# Shaping a nanobody for the J domain of rice ERDJ7

The target is the J domain of ERDJ7, a DnaJ protein from rice (Oryza sativa subsp. japonica). The binding site is mostly helical and mixes hydrophobic side chains with polar and charged ones. All structures and outcomes here are computed predictions, not experimental measurements.

Target sequence: DCYDLLGVKQDANVSEIKKAYYKLSLKHHPDKNPDPESRKLFVKIANAYEILKDESTRGQYDYAI

Starting nanobody: QVQLVESGGGVVQPGRSLRLSCAASGFTGYILSMGWYRQAPGKQRELVARIYVEVGITNYADSVKGRFTISRDNSKNTMYLQMNSLKPEDTAVYYCAARIIDDGGGIYDHWGQGTQVTVSS

This is the structural model for those sequences.
């Protein structure tokens, strides 16, 4: 799930989510690792951040899980 | 160059259905998300539905929940919007959009040309 992908708890605030995303994005950025599987992981991490950083999409996601 | 080509628009009566398609081509990176937006005359473009392609999560505008379904064909880079129980308020130009991360790590939004949907008796 999105929280597991970022390594944060479900009650994490936006600041904690943003920090986790930036840390993971530096590790998995396409410039640092061109491997296709690493790029898929980066996309998953980016997807999780986009969902969780916005209260509306996060609320919809939390309701569905 | 990235191309998003919409199809499936038309004129239909209220209560009927339409299915929109969007074919994506010409990109070298990875699709982060795809979505449908719509714009009625005199109004701002609004999100209708989005799919986050690697996690498979979807998001819908409140006005279309339960009536519209976004889906994606994994093998063809084609996205669909199934629009059921259409209302006159759904009349708009519908645009396909994709957010793509390129090989250099840049994230860019791309838009199709739009397809007209008119719901009228």
């Amino acid at each position: 799930d999105c929280y597991d992908l970022l390594g944060v708890k479900q009650d994490a605030n936006v600041s904690e989510i943003k920090k986790a995303y930036y840390k993971l994005s530096l590790k998995h950025h396409p410039d640092k690792n061109p491997d296709p599987e690493s790029r898929k992981l980066f996309v998953k991490i980016a997807n999780a951040y986009e969902i969780l950083k916005d209260e509306s999409t996060r609320g919809q996601y939390d309701y569905a899980i | 160059q990235v191309q998003l080509v919409e199809s499936g628009g038309g004129v239909v009566q209220p209560g009927r259905s339409l299915r929109l398609s969007c074919a994506a081509s010409g990109f070298t990176g990875y699709i982060l998300s795809m979505g449908w937006y719509r714009q009625a005359p005199g109004k701002q473009r609004e999100l209708v539905a989005r799919i986050y392609v690697e996690v498979g999560i979807t998001n819908y505008a409140d006005s279309v929940k339960g009536r519209f379904t976004i889906s994606r064909d994994n093998s063809k880079n084609t996205m669909y919007l199934q629009m059921n129980s259409l209302k006159p308020e759904d009349t708009a130009v519908y645009y396909c959009a994709a957010r793509i991360i390129d090989d250099g790590g840049g994230i860019y939004d791309h838009w199709g040309q739009g397809t007209q949907v008119t719901v009228s008796s």

Numbering is sequential along each chain, with no antibody scheme. At the start, the binder's CDR1 loop lies against target R39, V43 and N47. CDR2 runs from target V43 and K44, past N47 and I51, to T57, Q60 and Y61, while CDR3 meets target P30, R39, F42 and E50. All mutations are in the binder.

## CDR2 and the salt bridges of CDR3

Does the Y52R variant hold onto the target as well as the starting design?

No, it is predicted to hold on far less well. Binder Y52 in CDR2 rests against target N47 and I51, and with arginine there the complex cannot be modelled reliably. A flexible, charged chain is probably a poor substitute for a ring on this partly hydrophobic surface.

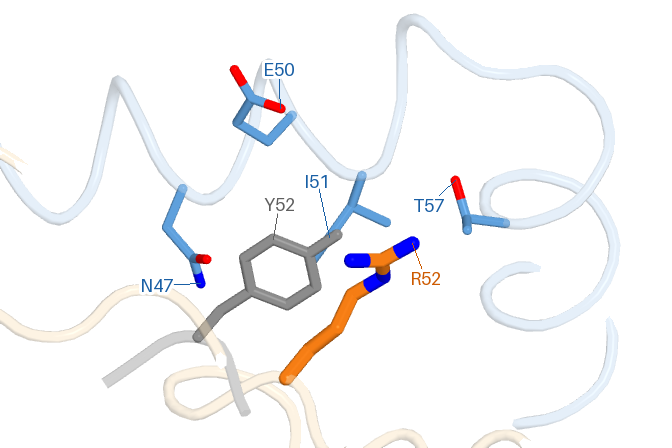
Y52R, with the old side chain in gray, the new one in orange, and target N47, E50, I51 and T57 in blue. Here and below, any dashes link polar atoms that lie close in one sampled model; the text counts only contacts that most of the models share.

What do Y52H and V55G together do to complex formation?

They are predicted to disfavor it, and no dependable binding arrangement emerges. The pair puts a smaller, more polar ring at binder position 52 and removes the CDR2 valine that leans on target K44 and N47. Either could be responsible.

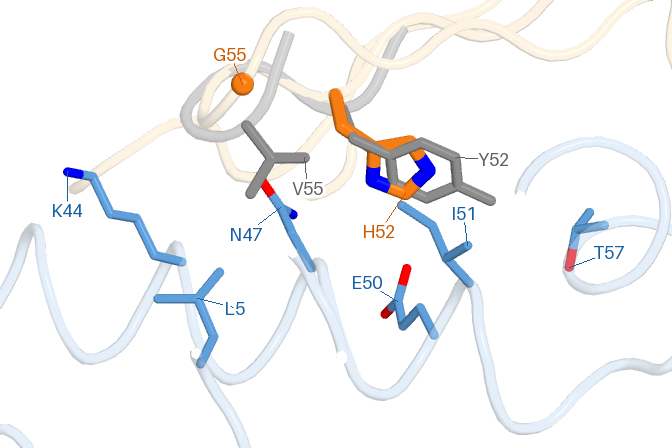
Y52H and V55G laid onto the earlier pose, near target K44, N47, E50 and I51.

Would ordering D103Y give me a better binder?

No, the prediction is an equivalent one, so the starting design stays. This CDR3 position gives up its salt bridge to target R39, and the tyrosine only grazes target H29 and D31. Binder Y30 may compensate by meeting target P30 and hydrogen bonding to R39.

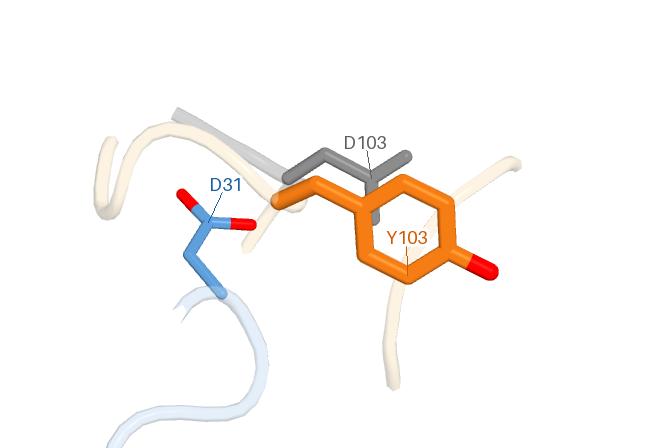
D103Y near target D31, with the old binder laid onto the new pose.

Does the R99D variant keep its grip on the target?

No, its predicted grip is much weaker, and its placement becomes uncertain. Binder R99 in CDR3 forms a salt bridge with target E50. Aspartate reverses the charge, probably turning attraction into repulsion.

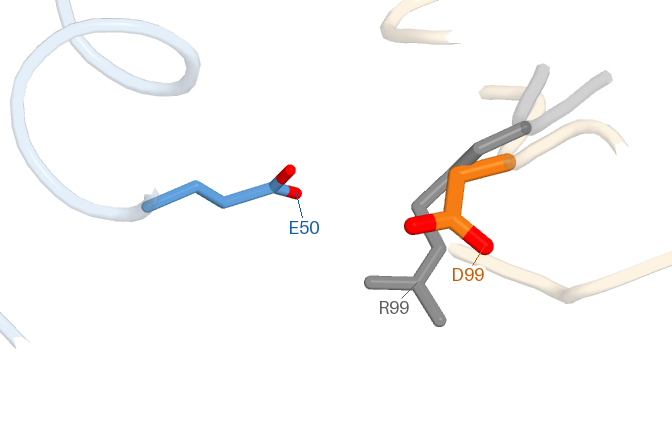
R99D beside target E50.

How does E54A affect complex formation?

Complex formation is predicted to be favored, making this the best design so far. Like the glutamate, the CDR2 alanine sits against target V43 and K44 and makes a backbone hydrogen bond to N47. Binder Y52 also reaches target T57. Such similar contacts do not fully explain the gain, though alanine may avoid the cost of partly burying a charge beside a valine.

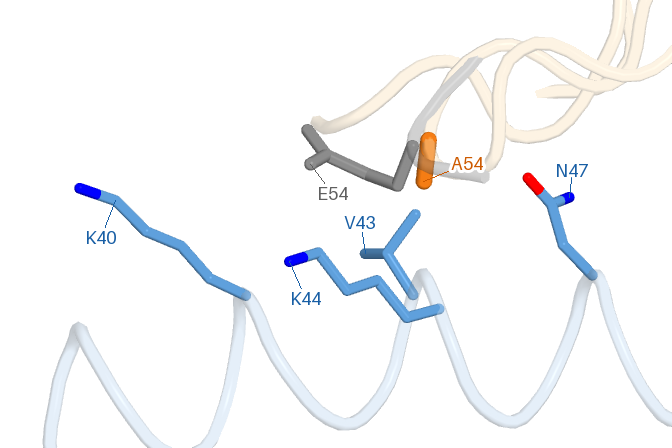
E54A among target K40, V43, K44 and N47.

Would adding Y52F to the E54A design buy me a better binder?

No, an equivalent binder is expected, and tyrosine stays. Phenylalanine keeps the contacts with target N47, I51 and T57 and adds E50, while binder R50 and N59 also engage target T57. This suggests that the ring matters more than its hydroxyl.

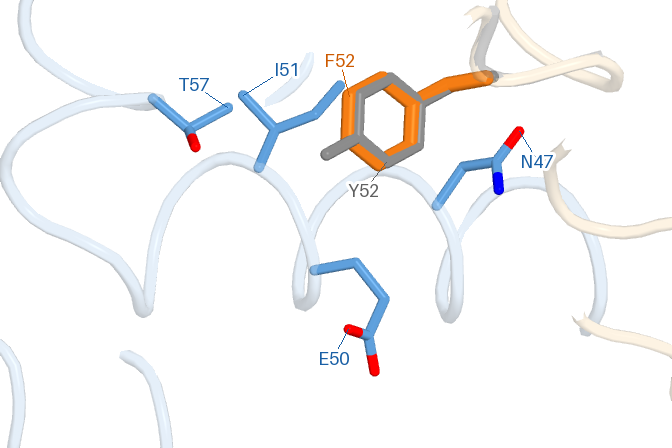
Y52F against target N47, E50, I51 and T57.

## The loops around target V43, N47 and E50

With R99H and I101W in CDR3, does the binder hold on as well as before?

Yes, about as well in the prediction, and neither is carried forward. Histidine trades the salt bridge to target E50 for a hydrogen bond and packing. Tryptophan spreads over target P30, R39, F42 and V43, where isoleucine meets only F42. A loss at one position could be masking a gain at the other.

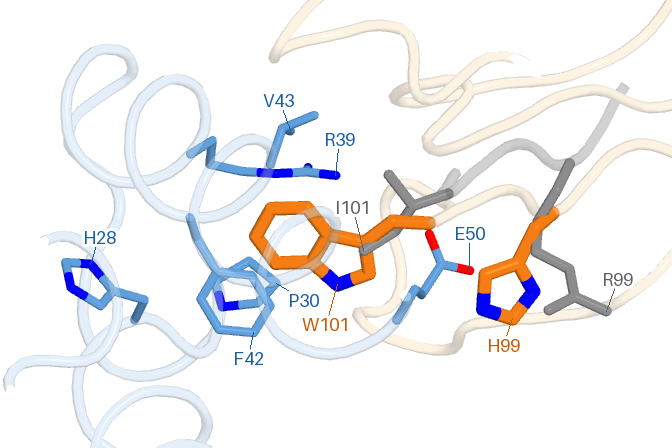
R99H and I101W with target P30, R39, F42, V43 and E50.

What happens to complex formation with S33Y?

It is predicted to be disfavored. Neither serine nor tyrosine at this CDR1 position makes much contact with target E50. Neighboring binder L32 loses its contact with target V43 and its backbone hydrogen bond to N47, and binder Y30 leaves target R39. Despite some new packing elsewhere, the bulky ring seems to unseat CDR1.

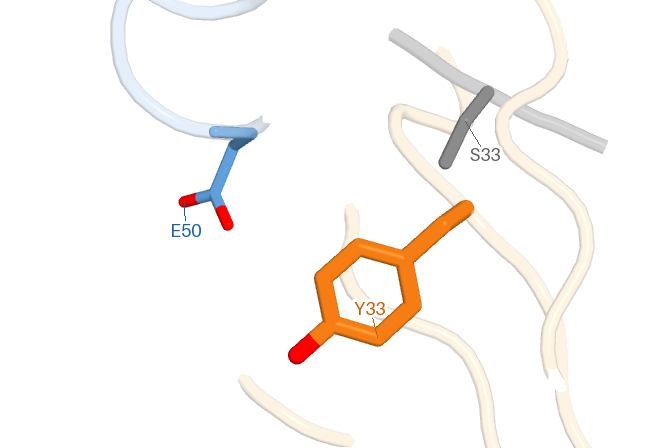
S33Y beside target E50.

Is V55G on its own worth ordering?

No, it is predicted to bind far worse. Binder V55 rests on target K44 and N47 and makes a backbone hydrogen bond to N47, whereas glycine loses all this and merely brushes target I51. Binder L32 also lets go of target V43 and N47. The branched valine probably both fills space and steadies CDR2.

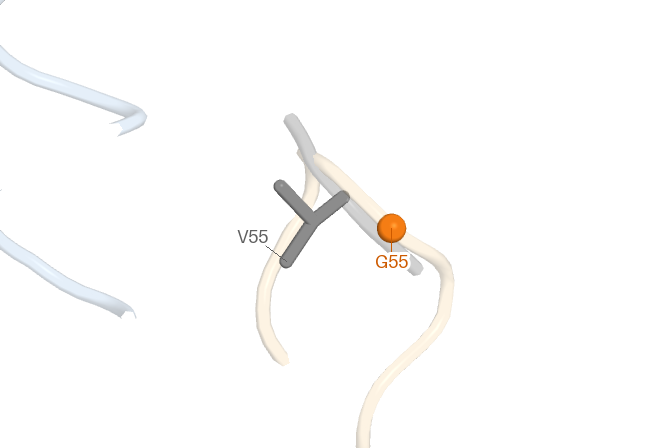
V55G, with the old binder laid onto the new pose and no target residue close enough to draw.

Does the Y30E variant hold on as well as the best design so far?

Yes, its computed hold is about the same, so Y30 stays. The CDR1 tyrosine lies against target R39 and V43, which glutamate hardly reaches. The ring appears dispensable, but the new negative charge finds no salt bridge with target R39.

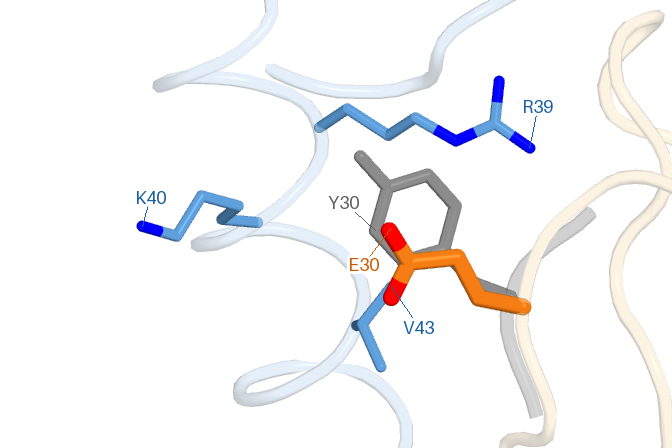
Y30E near target R39, K40 and V43.

How does complex formation respond to Y52G?

It is predicted to be strongly disfavored, with no trustworthy placement of the binder. Glycine removes the ring covering target N47, I51 and T57, probably leaving a gap and a looser CDR2.

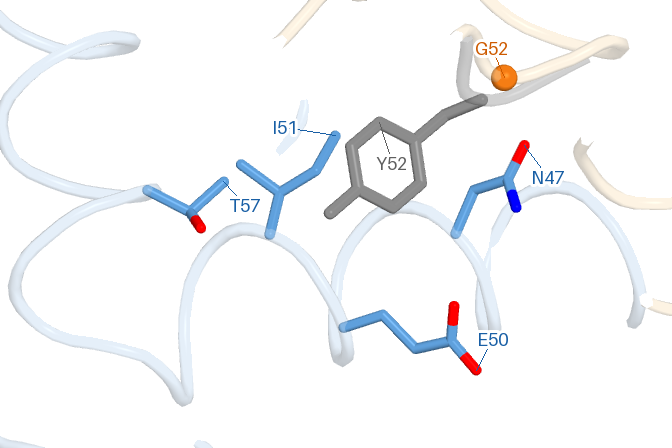
Y52G laid onto the earlier pose, with target N47, E50, I51 and T57.

Would I get a better binder by ordering I31M with D103Y?

No, the modelled binder is equivalent, and neither mutation is kept. In CDR1, methionine only skims target V43, as isoleucine does. In CDR3, tyrosine again forfeits the salt bridge to target R39 for glancing contacts. Both positions look peripheral.

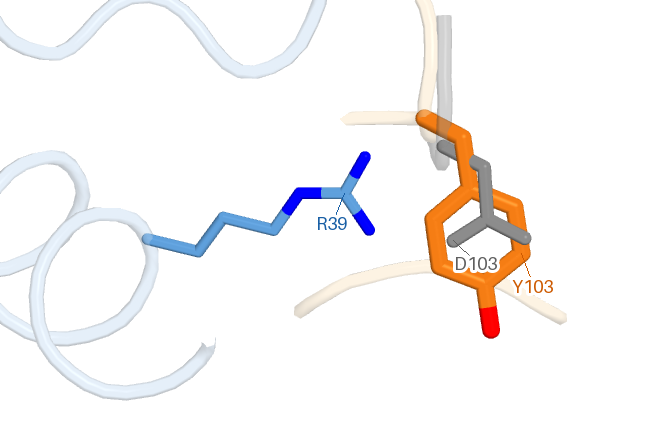
D103Y beside target R39.

Does a variant carrying N59I and R99L still hold onto the target as well?

Yes, and it is predicted to hold on better, so both join E54A in the best design so far. In CDR2, isoleucine replaces a hydrogen bond to target Q60 with packing against I51, T57 and Q60. In CDR3, leucine rests against target E50 without a salt bridge. That glutamate finds other partners: a salt bridge with binder R50 and a hydrogen bond with binder S33.

Binder I107 also meets target F42, while binder Y30 and D103 lose their contacts with target R39. Adding hydrophobic contact while keeping the glutamate paired may explain the gain, but neither mutation can be credited alone.

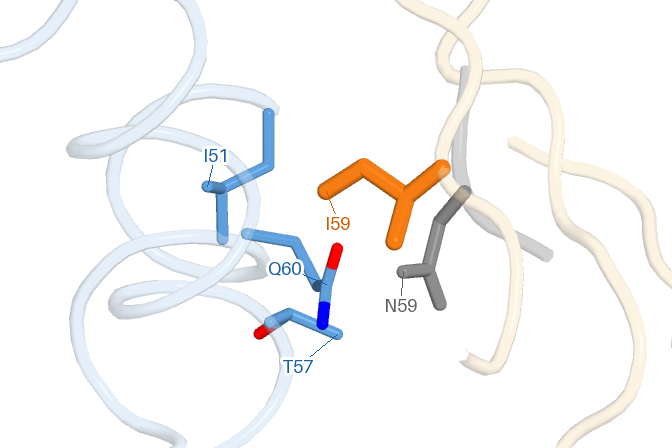
N59I against target I51, T57 and Q60.

## Side chains facing target F42 to I51

What is the effect of L32I with A54F on complex formation?

The pair is predicted to disfavor it. Binder position 32 in CDR1 shifts from target V43 to A46, and phenylalanine in CDR2 reaches the same residues as alanine. Both keep their backbone hydrogen bonds to target N47, but binder Y52 loses contact with target N47, as does binder I59 with target I51. Either new shape might disturb the fit.

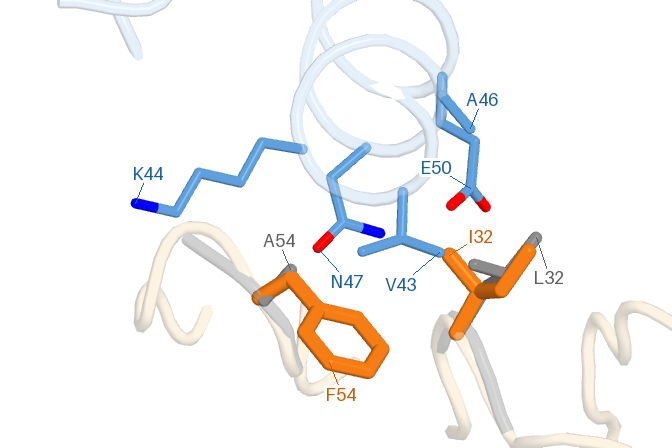
L32I and A54F with target V43, K44, A46 and N47.

Would ordering I101Y improve on the binder I have now?

Yes, a better binder is predicted, and it becomes the best design so far. The CDR3 isoleucine touches target P30 and F42, while tyrosine covers F42 and V43, a hydrophobic patch that plausibly suits a ring. Binder Y30 and D103 regain target R39, and binder framework residue Y60 gains a backbone hydrogen bond to target Q60. These gains seem to outweigh a lost backbone hydrogen bond between binder G105 and target H29.

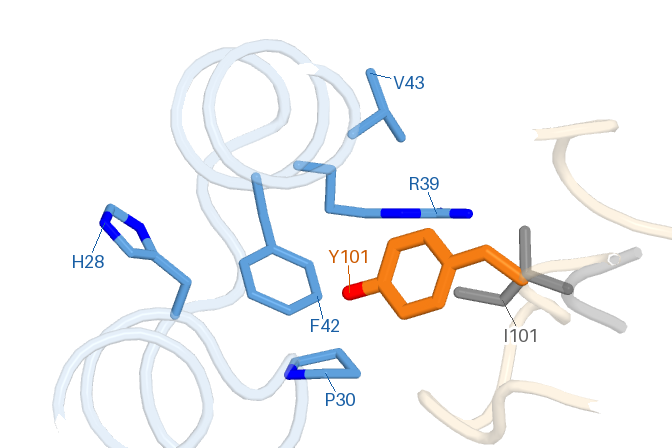
I101Y among target P30, R39, F42 and V43.

Does the binder hold on as firmly with L32A and A54F?

No, it is expected to hold on less well. Alanine at binder position 32 keeps the backbone hydrogen bond to target N47 but loses leucine's packing against V43 and A46. Phenylalanine again finds no new partner. A54F is suspect because both pairs containing it fare worse, but each also removes the leucine.

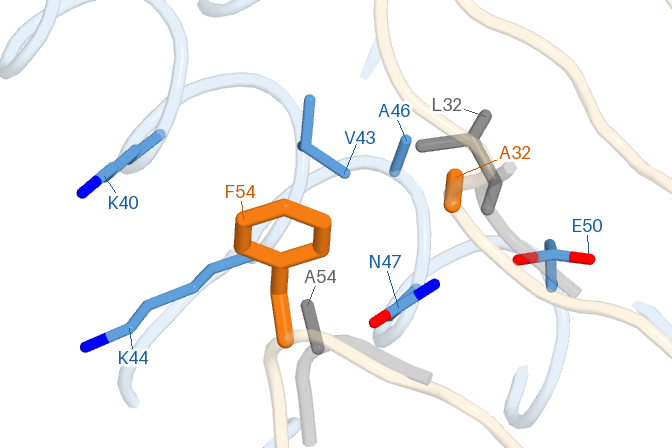
L32A and A54F near target V43, K44, A46 and N47.

What does Y52M mean for complex formation?

Complex formation is predicted to be much less favorable. Methionine touches target N47, E50 and I51 just as tyrosine does, so the local contacts do not explain the drop. Farther away, binder Y101 moves from target F42 and V43 to P30 and D31, and binder L32 leaves target A46. A rigid ring at position 52 may help seat the whole binder.

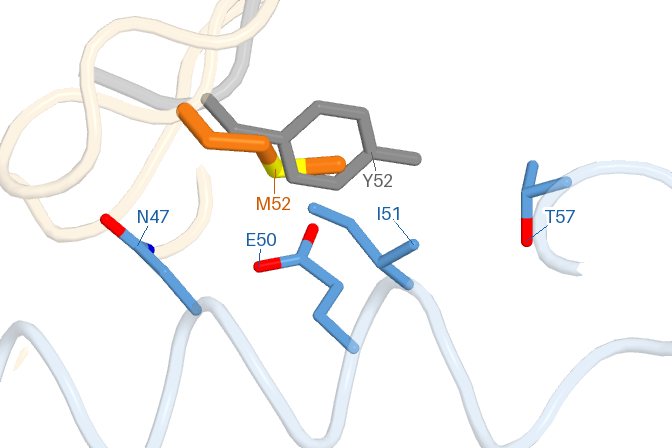
Y52M against target N47, E50, I51 and T57.

Would V55M with Y101R be a better binder to order?

No, it is predicted to be far worse. Methionine keeps the valine's contacts and extends to target C2 and L5, while arginine keeps target F42 but exchanges V43 for P30. Backbone hydrogen bonds from binder V53 to target N47 and from binder Y60 to target Q60 disappear, as does the salt bridge of binder D103. Crowding in CDR2 or a charge on the hydrophobic patch could each be the cause.

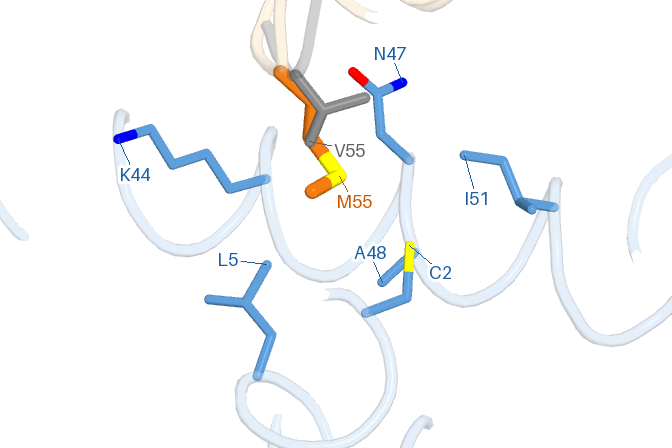
V55M among target C2, L5, K44 and N47.

## The whole interface

The best design overall carries E54A, N59I, R99L and I101Y. It is predicted to bind far better than the starting nanobody, and its interface is modelled with confidence.

Final sequence: QVQLVESGGGVVQPGRSLRLSCAASGFTGYILSMGWYRQAPGKQRELVARIYVAVGITIYADSVKGRFTISRDNSKNTMYLQMNSLKPEDTAVYYCAALIYDDGGGIYDHWGQGTQVTVSS

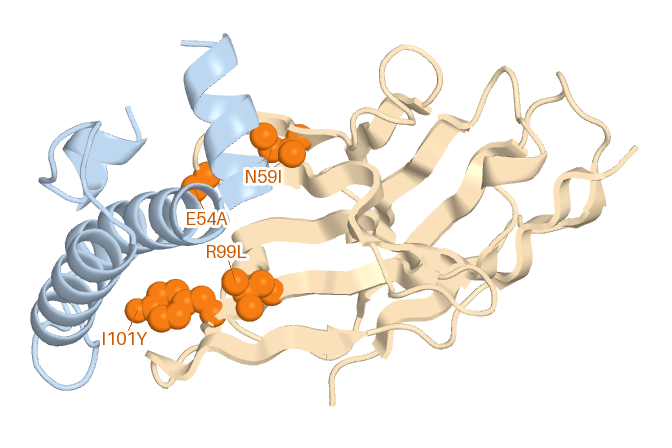
The final complex, with the target in pale blue, the binder in pale orange, and the side chains changed by E54A, N59I, R99L and I101Y as orange spheres.

What does this target want from a binder?

The predictions favor an interface centered on target N47, which hydrogen bonds with the backbone at binder L32, V53, A54 and V55. Around it, they favor tyrosine or phenylalanine at binder position 52, a small alanine at 54, and keeping valine at 55 and leucine at 32. Tyrosine at binder position 101 suits target F42 and V43. Isoleucine at binder position 59 and leucine at 99 are favored as a pair, with binder S33 and R50 supplying polar partners for target E50. Binder positions 30, 31 and 103 tolerate the substitutions tried.

The predictions argue against arginine, glycine or methionine at binder position 52, glycine at 55, a bulky tyrosine at 33, and a negative charge at 99 facing target E50. Y52H, L32I, L32A, A54F, V55M and Y101R are disfavored as parts of pairs, so their individual effects remain uncertain.